# A strand-and-helix site on a TlpA family protein: design review of an antibody Fv

## The site and the starting interface

The target is a TlpA disulfide reductase family protein from Paenibacillus, and the sequence studied may be only one domain of it. The site poses a mixed chemical problem. Its strands offer a greasy surface, with L20, Y51 and L78 close together and L81 and I85 nearby. Around that surface sit charged residues of both signs: K61, E65 and R66 on a helix, and D80 and K82 at the end of a strand. A binder has to cover the greasy part without leaving the charges poorly matched.

All structures and binding outcomes described here were computed, not measured. Residues are numbered sequentially along each chain.

Target sequence: MQEGDKQYGVDGAREKPVILNFWASWCDPCQQEAPELNKLAMKYSKVLDVYGINVTSQDYKPNAERFVKKYMLTFPVLYDLKGQIFDKYNGAVFPTNVLIDKNGIISEIILGVLSAEELEKKIIALTGS

Starting design, an antibody Fv with chains VH and VL: VH: EVQLVESGGGLVKPGGSLKLSCAASGFTFSDYDMSWVRQSPEKRLEWVAEVEPVFGVSYYPDTLTGRFTISRDNAKNTLYLEMTSLRSEDTAMYYCASLTSTTAYWGQGTLVTVSA VL: DIVMTQSPSSLAVSVGEKVTMSCRSSQSLTYGDDDYGSPAWFQQKPGQSPKMLIYWASTRYSGVPDRFTGSGSGTDFTLTISSVQAEDLAVYYCKQDINEYTFGGGTKLEIK

The predicted pose of the binder on its target:
């Protein structure tokens, strides 16, 4: 059974909540979001895991790899070659941020970009910081 | 030094099964996508499978879906390929690899021969 | 699937000669304004695994001699060896990695 059929997220209980950030290199709002998400991922690294998921089925992998270097992303990046992860979260737009609590349950799906301040409020609520 | 060492190849009858292993060292295995690439006797290279390091999601070309299963054990720095319902056209050198658009690490390969 | 077609399938040249080989993709490997993104070129010497020569169509991998040059855009790409050396005897493959990986059929270079 593929892991993507689970309660969304990540396998089992985790010590930290998770944000799954679905993006494409050609997406202008993703480019706007990347520096701010990178700062917040670093700020909350003790209490939050962030995974950048490039939807490679709708992108060019070399361009996505250049995006990661350009914005000096410090969180892990995964390349969803056939869009299997994105599809399992019913993804339709970029960016999409899936917020998952430490029990592996989706607490919110954010469509589109939020201001840094609003995203940080979401992180604080998710982590209990 | 990066090393990828494949094992588990051999002679198998059509319809049979085989499990390949790849022992990895010299890099942080749990940070990298890992792939299998095979090379036919005619020297054609074909990507067979990839597994990403975090969630273990696997990817296959449409033509191979259902017969081959890639998996990894990050604690053992080991990549696997389970092959079932083997056919003569699966005869190839099977390489363990880690590939990005700008880098490539390859093992030396393990030979799988499918023959009556 | 992106089909990668290489030509010629083989050629033989003398040391010091210039060699050009071709790789054509069934769809564009460039996106927007970028002149590069794919393919990569690999060299496989007899008895060895493939080694990267060129990535992003035209960027030499570390340690690759200046005589190897990649060029092209869109669907048409070339690998040029400006002055072939004896150690260049190999099969040369192009690979796209836009999504999934597809290799060309290879060009076998022989040295007279």
């Amino acid at each position: 059974m593929q892991e993507g059929d689970k309660q969304y997220g990540v396998d089992g209980a985790r010590e930290k909540p998770v944000i799954l950030n679905f993006w494409a290199s050609w997406c202008d709002p993703c480019q706007q979001e990347a520096p701010e998400l990178n700062k917040l991922a670093m700020k909350y690294s003790k209490v939050l895991d962030v995974y950048g998921i490039n939807v490679t089925s709708q992108d060019y992998k070399p361009n996505a790899e250049r995006f990661v270097k350009k914005y000096m992303l410090t969180f892990p990046v995964l390349y969803d070659l056939k869009g299997q992860i994105f599809d399992k979260y019913n993804g339709a737009v970029f960016p999409t941020n899936v917020l998952i609590d430490k029990n592996g349950i989706i607490s919110e799906i954010i469509l589109g970009v939020l201001s840094a301040e609003e995203l940080e409020k979401k992180i604080i609520a998710l982590t209990g910081s | 030094e990066v090393q990828l060492v494949e094992s588990g190849g051999g002679l198998v009858k059509p319809g049979g099964s085989l499990k390949l292993s790849c022992a990895a060292s010299g890099f942080t295995f749990s940070d990298y996508d890992m792939s299998w690439v095979r090379q036919s006797p005619e020297k054609r290279l074909e990507w067979v499978a990839e597994v990403e390091p975090v969630f273990g999601v696997s990817y296959y070309p449409d033509t191979l879906t259902g017969r081959f299963t890639i998996s990894r054990d990050n604690a053992k720095n080991t990549l696997y390929l389970e092959m079932t319902s083997l056919r003569s056209e699966d005869t190839a050198m099977y390489y363990c690899a880690s590939l990005t658009s700008t880098t490539a690490y390859w093992g030396q390969g393990t030979l799988v021969t499918v023959s009556a | 699937d992106i089909v990668m077609t290489q030509s010629p399938s083989s050629l033989a040249v003398s040391v010091g000669e210039k060699v050009t080989m071709s790789c054509r993709s069934s769809q564009s490997l460039t996106y927007g304004d970028d002149d590069y993104g794919s393919p990569a070129w690999f060299q496989q010497k007899p008895g060895q695994s493939p080694k990267m020569l060129i990535y992003w169509a035209s960027t030499r991998y570390s340690g690759v001699p200046d005589r190897f040059t990649g060029s092209g855009s869109g669907t048409d790409f070339t690998l040029t060896i400006s002055s072939v050396q004896a150690e260049d005897l190999a099969v040369y493959y192009c690979k796209q990695d836009i999504n999934e990986y597809t290799f060309g059929g290879g060009t076998k270079l022989e040295i007279k």

In the starting model, VH covered the strands with its second CDR. VH F55 reached the target's V10, L20, Y51 and L78, with VH V54 beside it on Y51 and L78. VH Y59 lay over D80, L81, K82 and Q84, and VH D62 formed a salt bridge with K82. VH S101 met the helix at P62 and E65. VL approached from the other side, where Y31 and I98 touched the target's Y60, E100 paired with K82, and Y101 hydrogen-bonded to K61.

## CDR-H2 over the strands

The first step was a single replacement in CDR-H2, VH V54→I. It gave a better predicted binder than the starting design and became the running best. Valine had rested on the target's Y51 and L78; isoleucine kept both and added P76. The extra carbon probably suits this greasy patch by covering a little more of it.

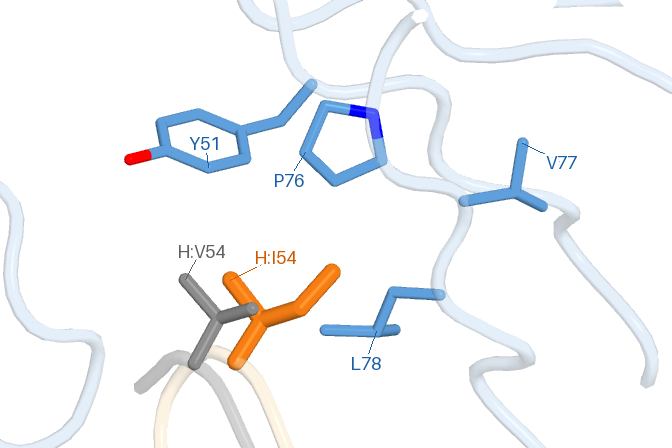
Close-up of VH V54→I with the target's Y51, P76, V77 and L78; the old side chain is gray, the new one orange and the target's residues blue. The close-ups each come from a single predicted structure, whose polar contacts are dashed; only those that persist from model to model count as bonds in the text.

The next step, VH Y59→F, took away one hydroxyl group further along the same loop. Predicted binding was stronger again, and F59 was carried forward with I54. Tyrosine had hydrogen-bonded to the target's D80 while its ring lay against D80, L81, K82 and Q84. Phenylalanine lost that hydrogen bond but kept all four packing contacts, and elsewhere VL D34 picked up a hydrogen bond to N63. A likely reading is that the ring's packing matters more here than the hydroxyl.

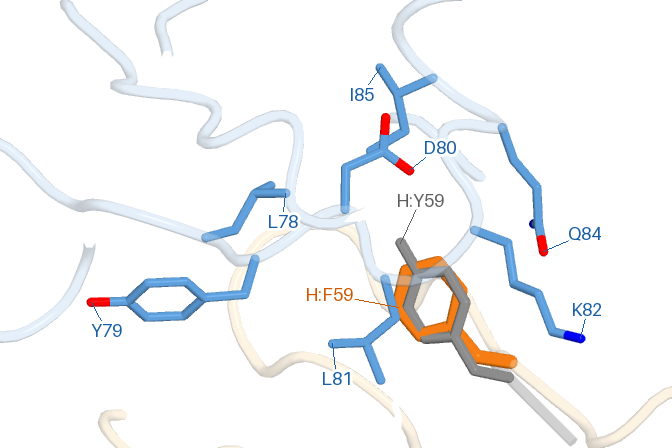
Close-up of VH Y59→F with the target's L78, Y79, D80, L81, K82, Q84 and I85.

## The charged rim around K61 and K82

Three replacements then came together: VH D33→E in CDR-H1, VL Y31→K in CDR-L1 and VL E100→T in CDR-L3. The combination scored above the running best, so all three were kept. VH E33 held the salt bridge to the target's K61 that D33 had made, though it also sat near the like-charged E65. VL K31 stayed on the target's Y60 but gave up W26. VL T100 still packed on K82 without the salt bridge that glutamate had formed. The contacts do not show where the gain came from, and the step cannot say which replacement earned it.

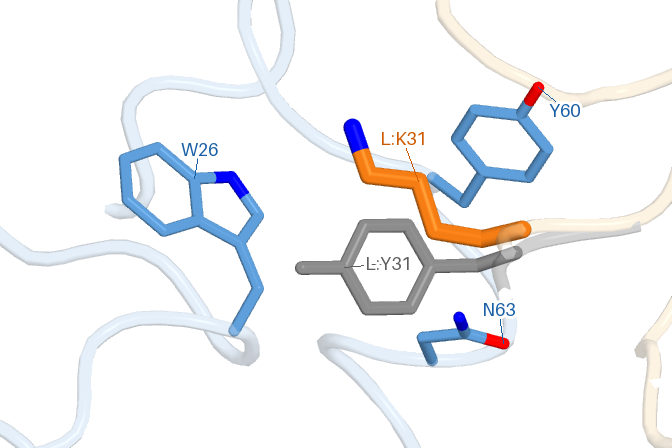
Close-up of VL Y31→K with the target's W26, Y60 and N63.

## CDR-L1 beside R66

VL Y36→H exchanged one aromatic ring for a smaller, more polar one. It made no real difference to predicted binding, and Y36 stayed in the running best. By this stage the tyrosine only grazed the target's R66, and the histidine made no lasting contact at all. The neighboring VL D35 formed a salt bridge with R66 in the new model. With so little contact at stake at position 36, a flat result is unsurprising.

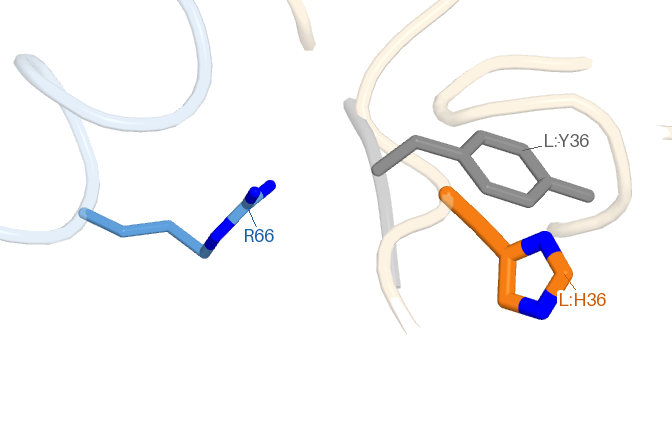
Close-up of VL Y36→H with the target's R66.

## The helix and the inner edge of VL

The following step joined VH E33→D, VH S101→E and VL N99→Q. The result was a far poorer predicted binder, and none of the three was adopted. VH D33 no longer reached K61 and only brushed L78 and Y79, although aspartate had made that salt bridge in an earlier model. VH S101 had packed on P62 and hydrogen-bonded to E65 through both backbone and side chain; E101 lost those bonds and lay against E65 instead. VL Q99 actually gained contacts, packing on T56 and S57 and hydrogen-bonding to the backbone of S57 and D59. Setting glutamate against the target's own E65 probably did not help, but the three changes cannot be separated.

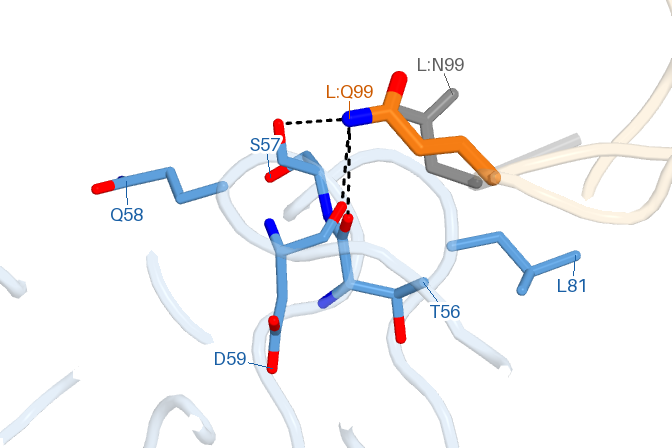
Close-up of VL N99→Q with the target's T56, S57, Q58, D59 and L81.

VL Y101→S tested the end of CDR-L3 on its own. The predicted loss was large, and Y101 was retained. Tyrosine had hydrogen-bonded to the target's K61, whereas serine made no lasting contact. VH W47 also lost its packing on L81. Serine is probably too small to replace what the tyrosine did at K61, and because this was a lone replacement, the loss belongs to it.

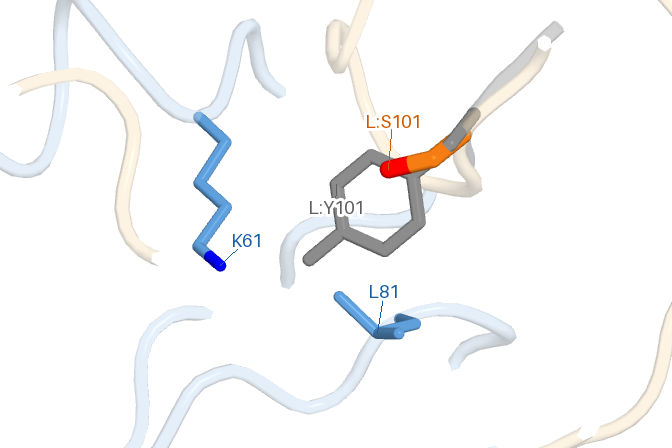
Close-up of VL Y101→S with the target's K61 and L81.

Next, VH F59→I was combined with two CDR-L1 replacements, VL G37→D and VL S38→T. The modelled interaction became much weaker, and the running best was left unchanged. VH I59 kept L81 and K82 but lost D80 and Q84. VL D37 looked productive, with packing on Y60 and P62, a hydrogen bond to N63 and a salt bridge with R66, while VL T38 merely grazed P62 as serine had. VH E33 lost its salt bridge to K61, and VH W47 came away from L81. Isoleucine has no flat ring to spread over this surface, which may be part of the trouble, though the VL changes could have contributed.

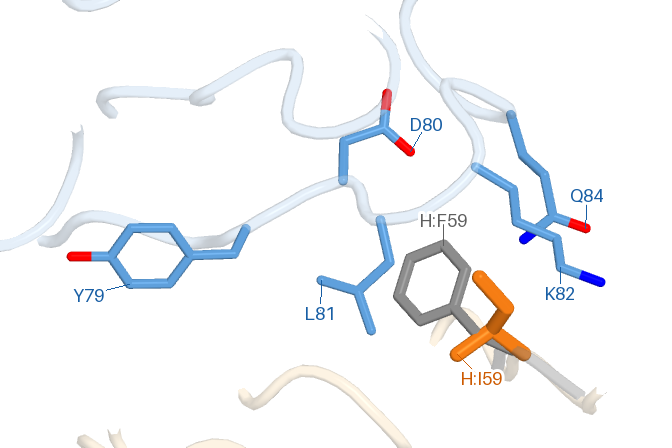
Close-up of VH F59→I with the target's Y79, D80, L81, K82 and Q84.

VH S101→W put the largest natural side chain where one of the smallest had been. Predicted binding was about level with the running best, and S101 remained in place. The serine's hydrogen bonds to E65 and its packing on P62 disappeared. In exchange, the tryptophan packed on E65 and K69, and VL W56 took up contacts with P62 and E65, including a hydrogen bond to E65. The new packing may roughly have paid for the lost polar contacts.

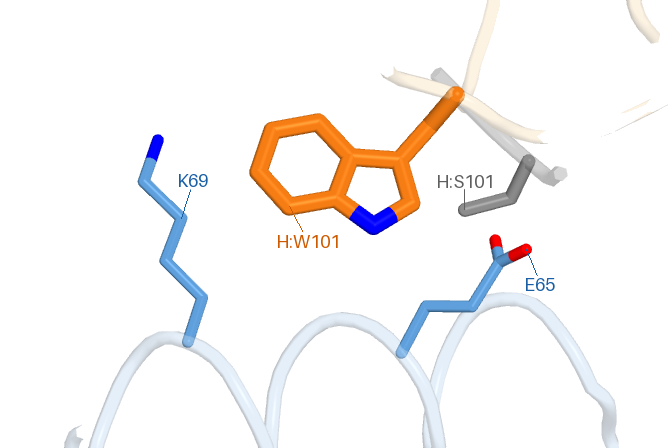
Close-up of VH S101→W, with the old binder laid onto the new pose, and the target's E65 and K69.

## CDR-H2 together with CDR-H3

VH I54→V, VH V57→M and VH S101→Q were then made together. The set scored far below the running best and was not taken up. Before the change, I54 covered Y51, P76 and L78, V57 packed on I85, and S101 held P62 and E65. Afterward the model did not settle on a trustworthy placement of the binder, so new contacts cannot be compared. Valine at 54 had been part of the starting interface, so it alone seems an unlikely cause, but the contacts do not settle the matter.

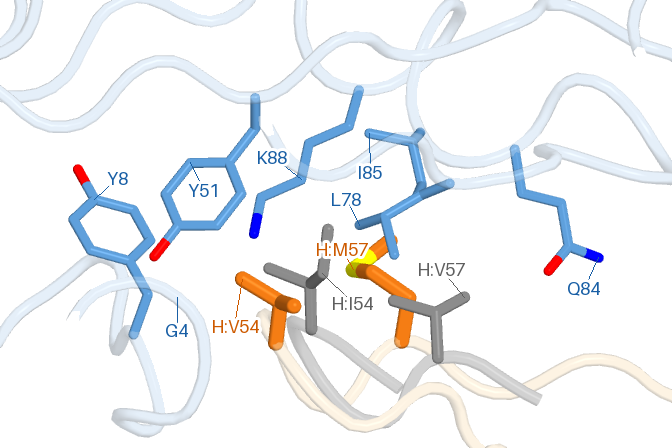
Close-up of VH I54→V and VH V57→M with the target's G4, Y8, Y51, L78, Q84, I85 and K88.

VH F59→Y restored the hydroxyl removed earlier, now with the other adopted changes present. It neither raised nor lowered predicted binding appreciably, and F59 was kept. The tyrosine regained its hydrogen bond to D80 and held the same packing on D80, L81, K82 and Q84. At the same time VH E33 exchanged its salt bridge with K61 for a hydrogen bond to the backbone of Y79. Both aromatic rings thus appear acceptable, and the benefit seen earlier for phenylalanine may depend on the surrounding sequence.

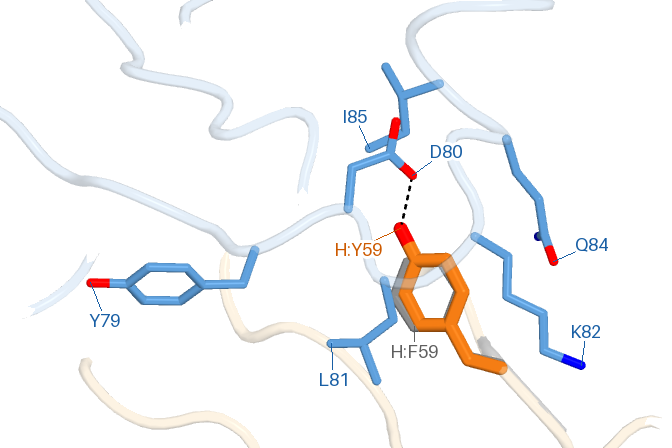
Close-up of VH F59→Y with the target's Y79, D80, L81, K82, Q84 and I85.

A further triple joined VH E50→L, VH F59→K and VH T100→N. It was a much poorer predicted binder, and all three were set aside. The whole binder shifted on the target. VH L50 lost the packing on L81 that glutamate had provided, K59 gave up the entire surface under F59 and only brushed Y8, and N100 made no lasting contact. VH E33 lost K61 as well. Lysine brings a positive charge and no ring to a spot beside the target's K82, a plausible contributor, but the blame remains shared.

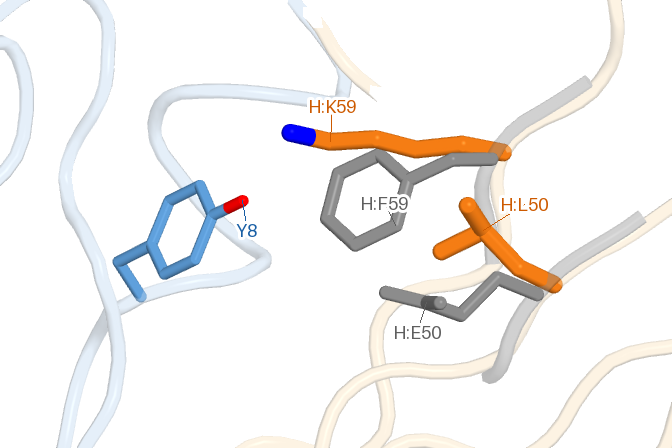
Close-up of VH F59→K and VH E50→L, with the old binder laid onto the new pose, and the target's Y8.

VH E52→Q, VH I54→W and VH S58→E changed three positions within CDR-H2. Predicted binding was plainly weaker, and the running best stood. Q52 kept its packing on L78 and added a hydrogen bond to the backbone of Y79. W54 held Y51 and P76 but lost L78, and VH F55 lost L78 too. E58 preserved the backbone hydrogen bond to Q84. Tryptophan may be too bulky for the space isoleucine filled, although the other two changes are not cleared.

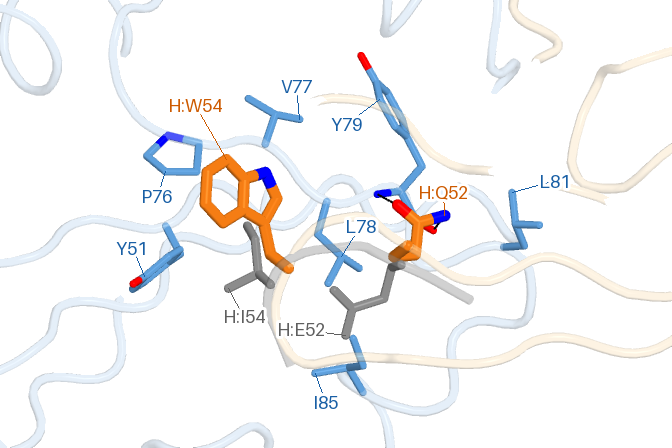
Close-up of VH I54→W and VH E52→Q with the target's Y51, P76, V77, L78, Y79, L81 and I85.

Another combination was VH S58→G, VH T100→L and VL N99→S. Overall it came out even with the running best, and none of it was carried forward. G58 lost the backbone hydrogen bond to Q84, L100 gained packing on Y79, and VL S99 stayed on T56 as asparagine had. VH E33 again left K61 for the backbone of Y79, and VL S28 lost its backbone hydrogen bond to Y60. Gains and losses may have offset one another, so the level result does not prove each replacement harmless.

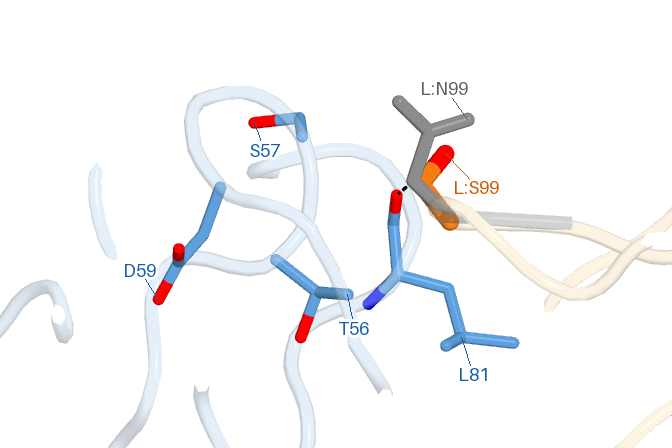
Close-up of VL N99→S with the target's T56, S57, D59 and L81.

## The VL margin and the stem of CDR-H2

VL T30→K added a long, positively charged side chain at the margin of CDR-L1. The predicted effect was negligible, and T30 stayed. Threonine had only brushed the target's Y60, and lysine did the same. The unchanged contact fits the unchanged result.

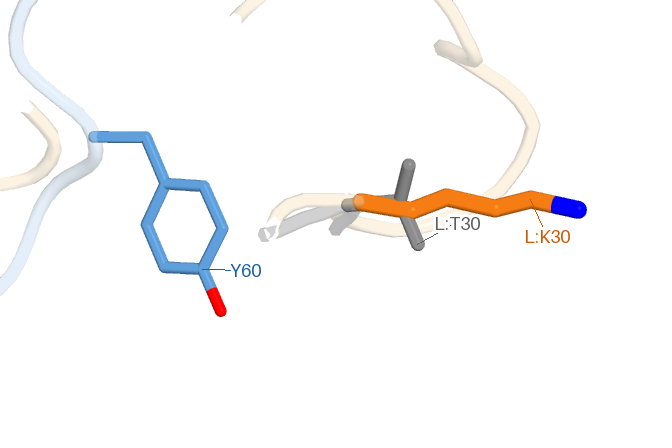
Close-up of VL T30→K with the target's Y60.

VH E52→R reversed a charge in CDR-H2. Predicted binding fell a long way, and E52 was retained. Glutamate had packed on the target's L78; with arginine, the model gave no dependable placement of the binder. A longer side chain of opposite charge may be poorly suited here, but without a reliable pose the contacts cannot show why.

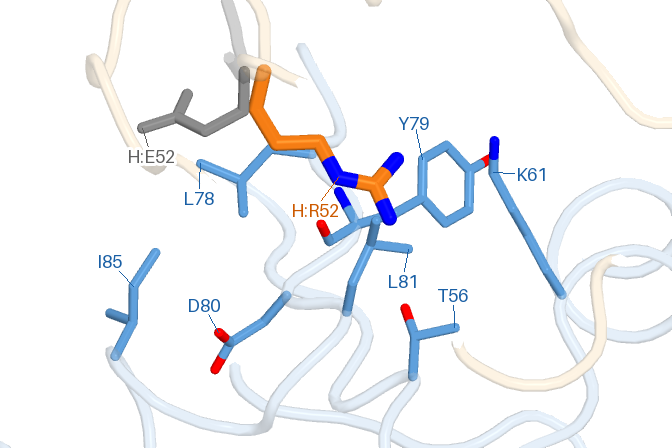
Close-up of VH E52→R, laid onto the earlier design's pose, with the target's T56, K61, L78, Y79, D80, L81 and I85.

## The final design

The overall best was the design reached after the third step, carrying VH D33→E, VH V54→I, VH Y59→F, VL Y31→K and VL E100→T. It is a far better predicted binder than the starting design, and its modelled interface is confident.

Final design: VH: EVQLVESGGGLVKPGGSLKLSCAASGFTFSDYEMSWVRQSPEKRLEWVAEVEPIFGVSFYPDTLTGRFTISRDNAKNTLYLEMTSLRSEDTAMYYCASLTSTTAYWGQGTLVTVSA VL: DIVMTQSPSSLAVSVGEKVTMSCRSSQSLTKGDDDYGSPAWFQQKPGQSPKMLIYWASTRYSGVPDRFTGSGSGTDFTLTISSVQAEDLAVYYCKQDINTYTFGGGTKLEIK

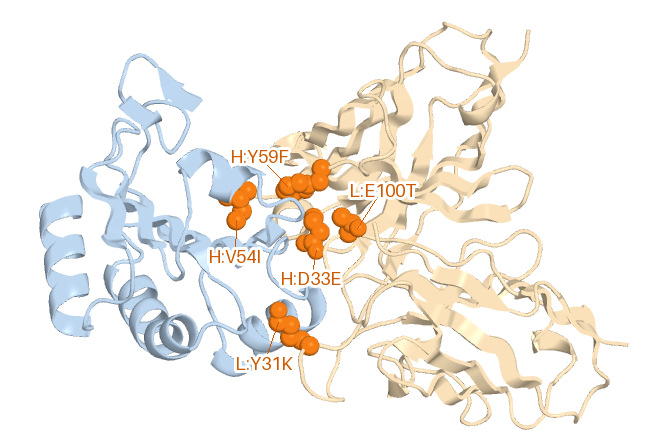
The whole final complex, with the target pale blue, the binder pale orange and the side chains that differ from the start shown as orange spheres.

## What this target wants from a binder

The predictions favor a greasy CDR-H2 laid over the strands. At VH 54, a mid-sized branched side chain suits the target's Y51, P76 and L78: isoleucine was predicted to beat valine, while tryptophan appeared only in a weaker combination. VH F55 spans the center of the patch and was never varied. At VH 59, the predictions favor a flat aromatic ring over D80, L81, K82 and Q84. Phenylalanine and tyrosine both serve, while isoleucine and lysine each appeared in much weaker combinations.

Around that core, VL Y101 is the clearest polar anchor, and its contact with K61 should be protected. VH E52 should not become arginine; glutamine there was tried only in company. VH E33 can pair with K61, but that contact came and went without a consistent effect on predicted binding. A salt bridge from VL 100 to K82 seems dispensable, at least alongside the changes that accompanied its loss.

VH 101 accepted either serine or tryptophan near E65. Glutamate and glutamine there belonged to failing sets, and the acidic one carries the added concern of like charge. VL 30 and VL 36 had little influence when changed alone, so they offer room for variation. The predictions favor keeping the ring at VH 59, the tyrosine at VL 101 and the glutamate at VH 52 before exploring elsewhere, and testing bundled replacements singly before trusting or dismissing any one of them.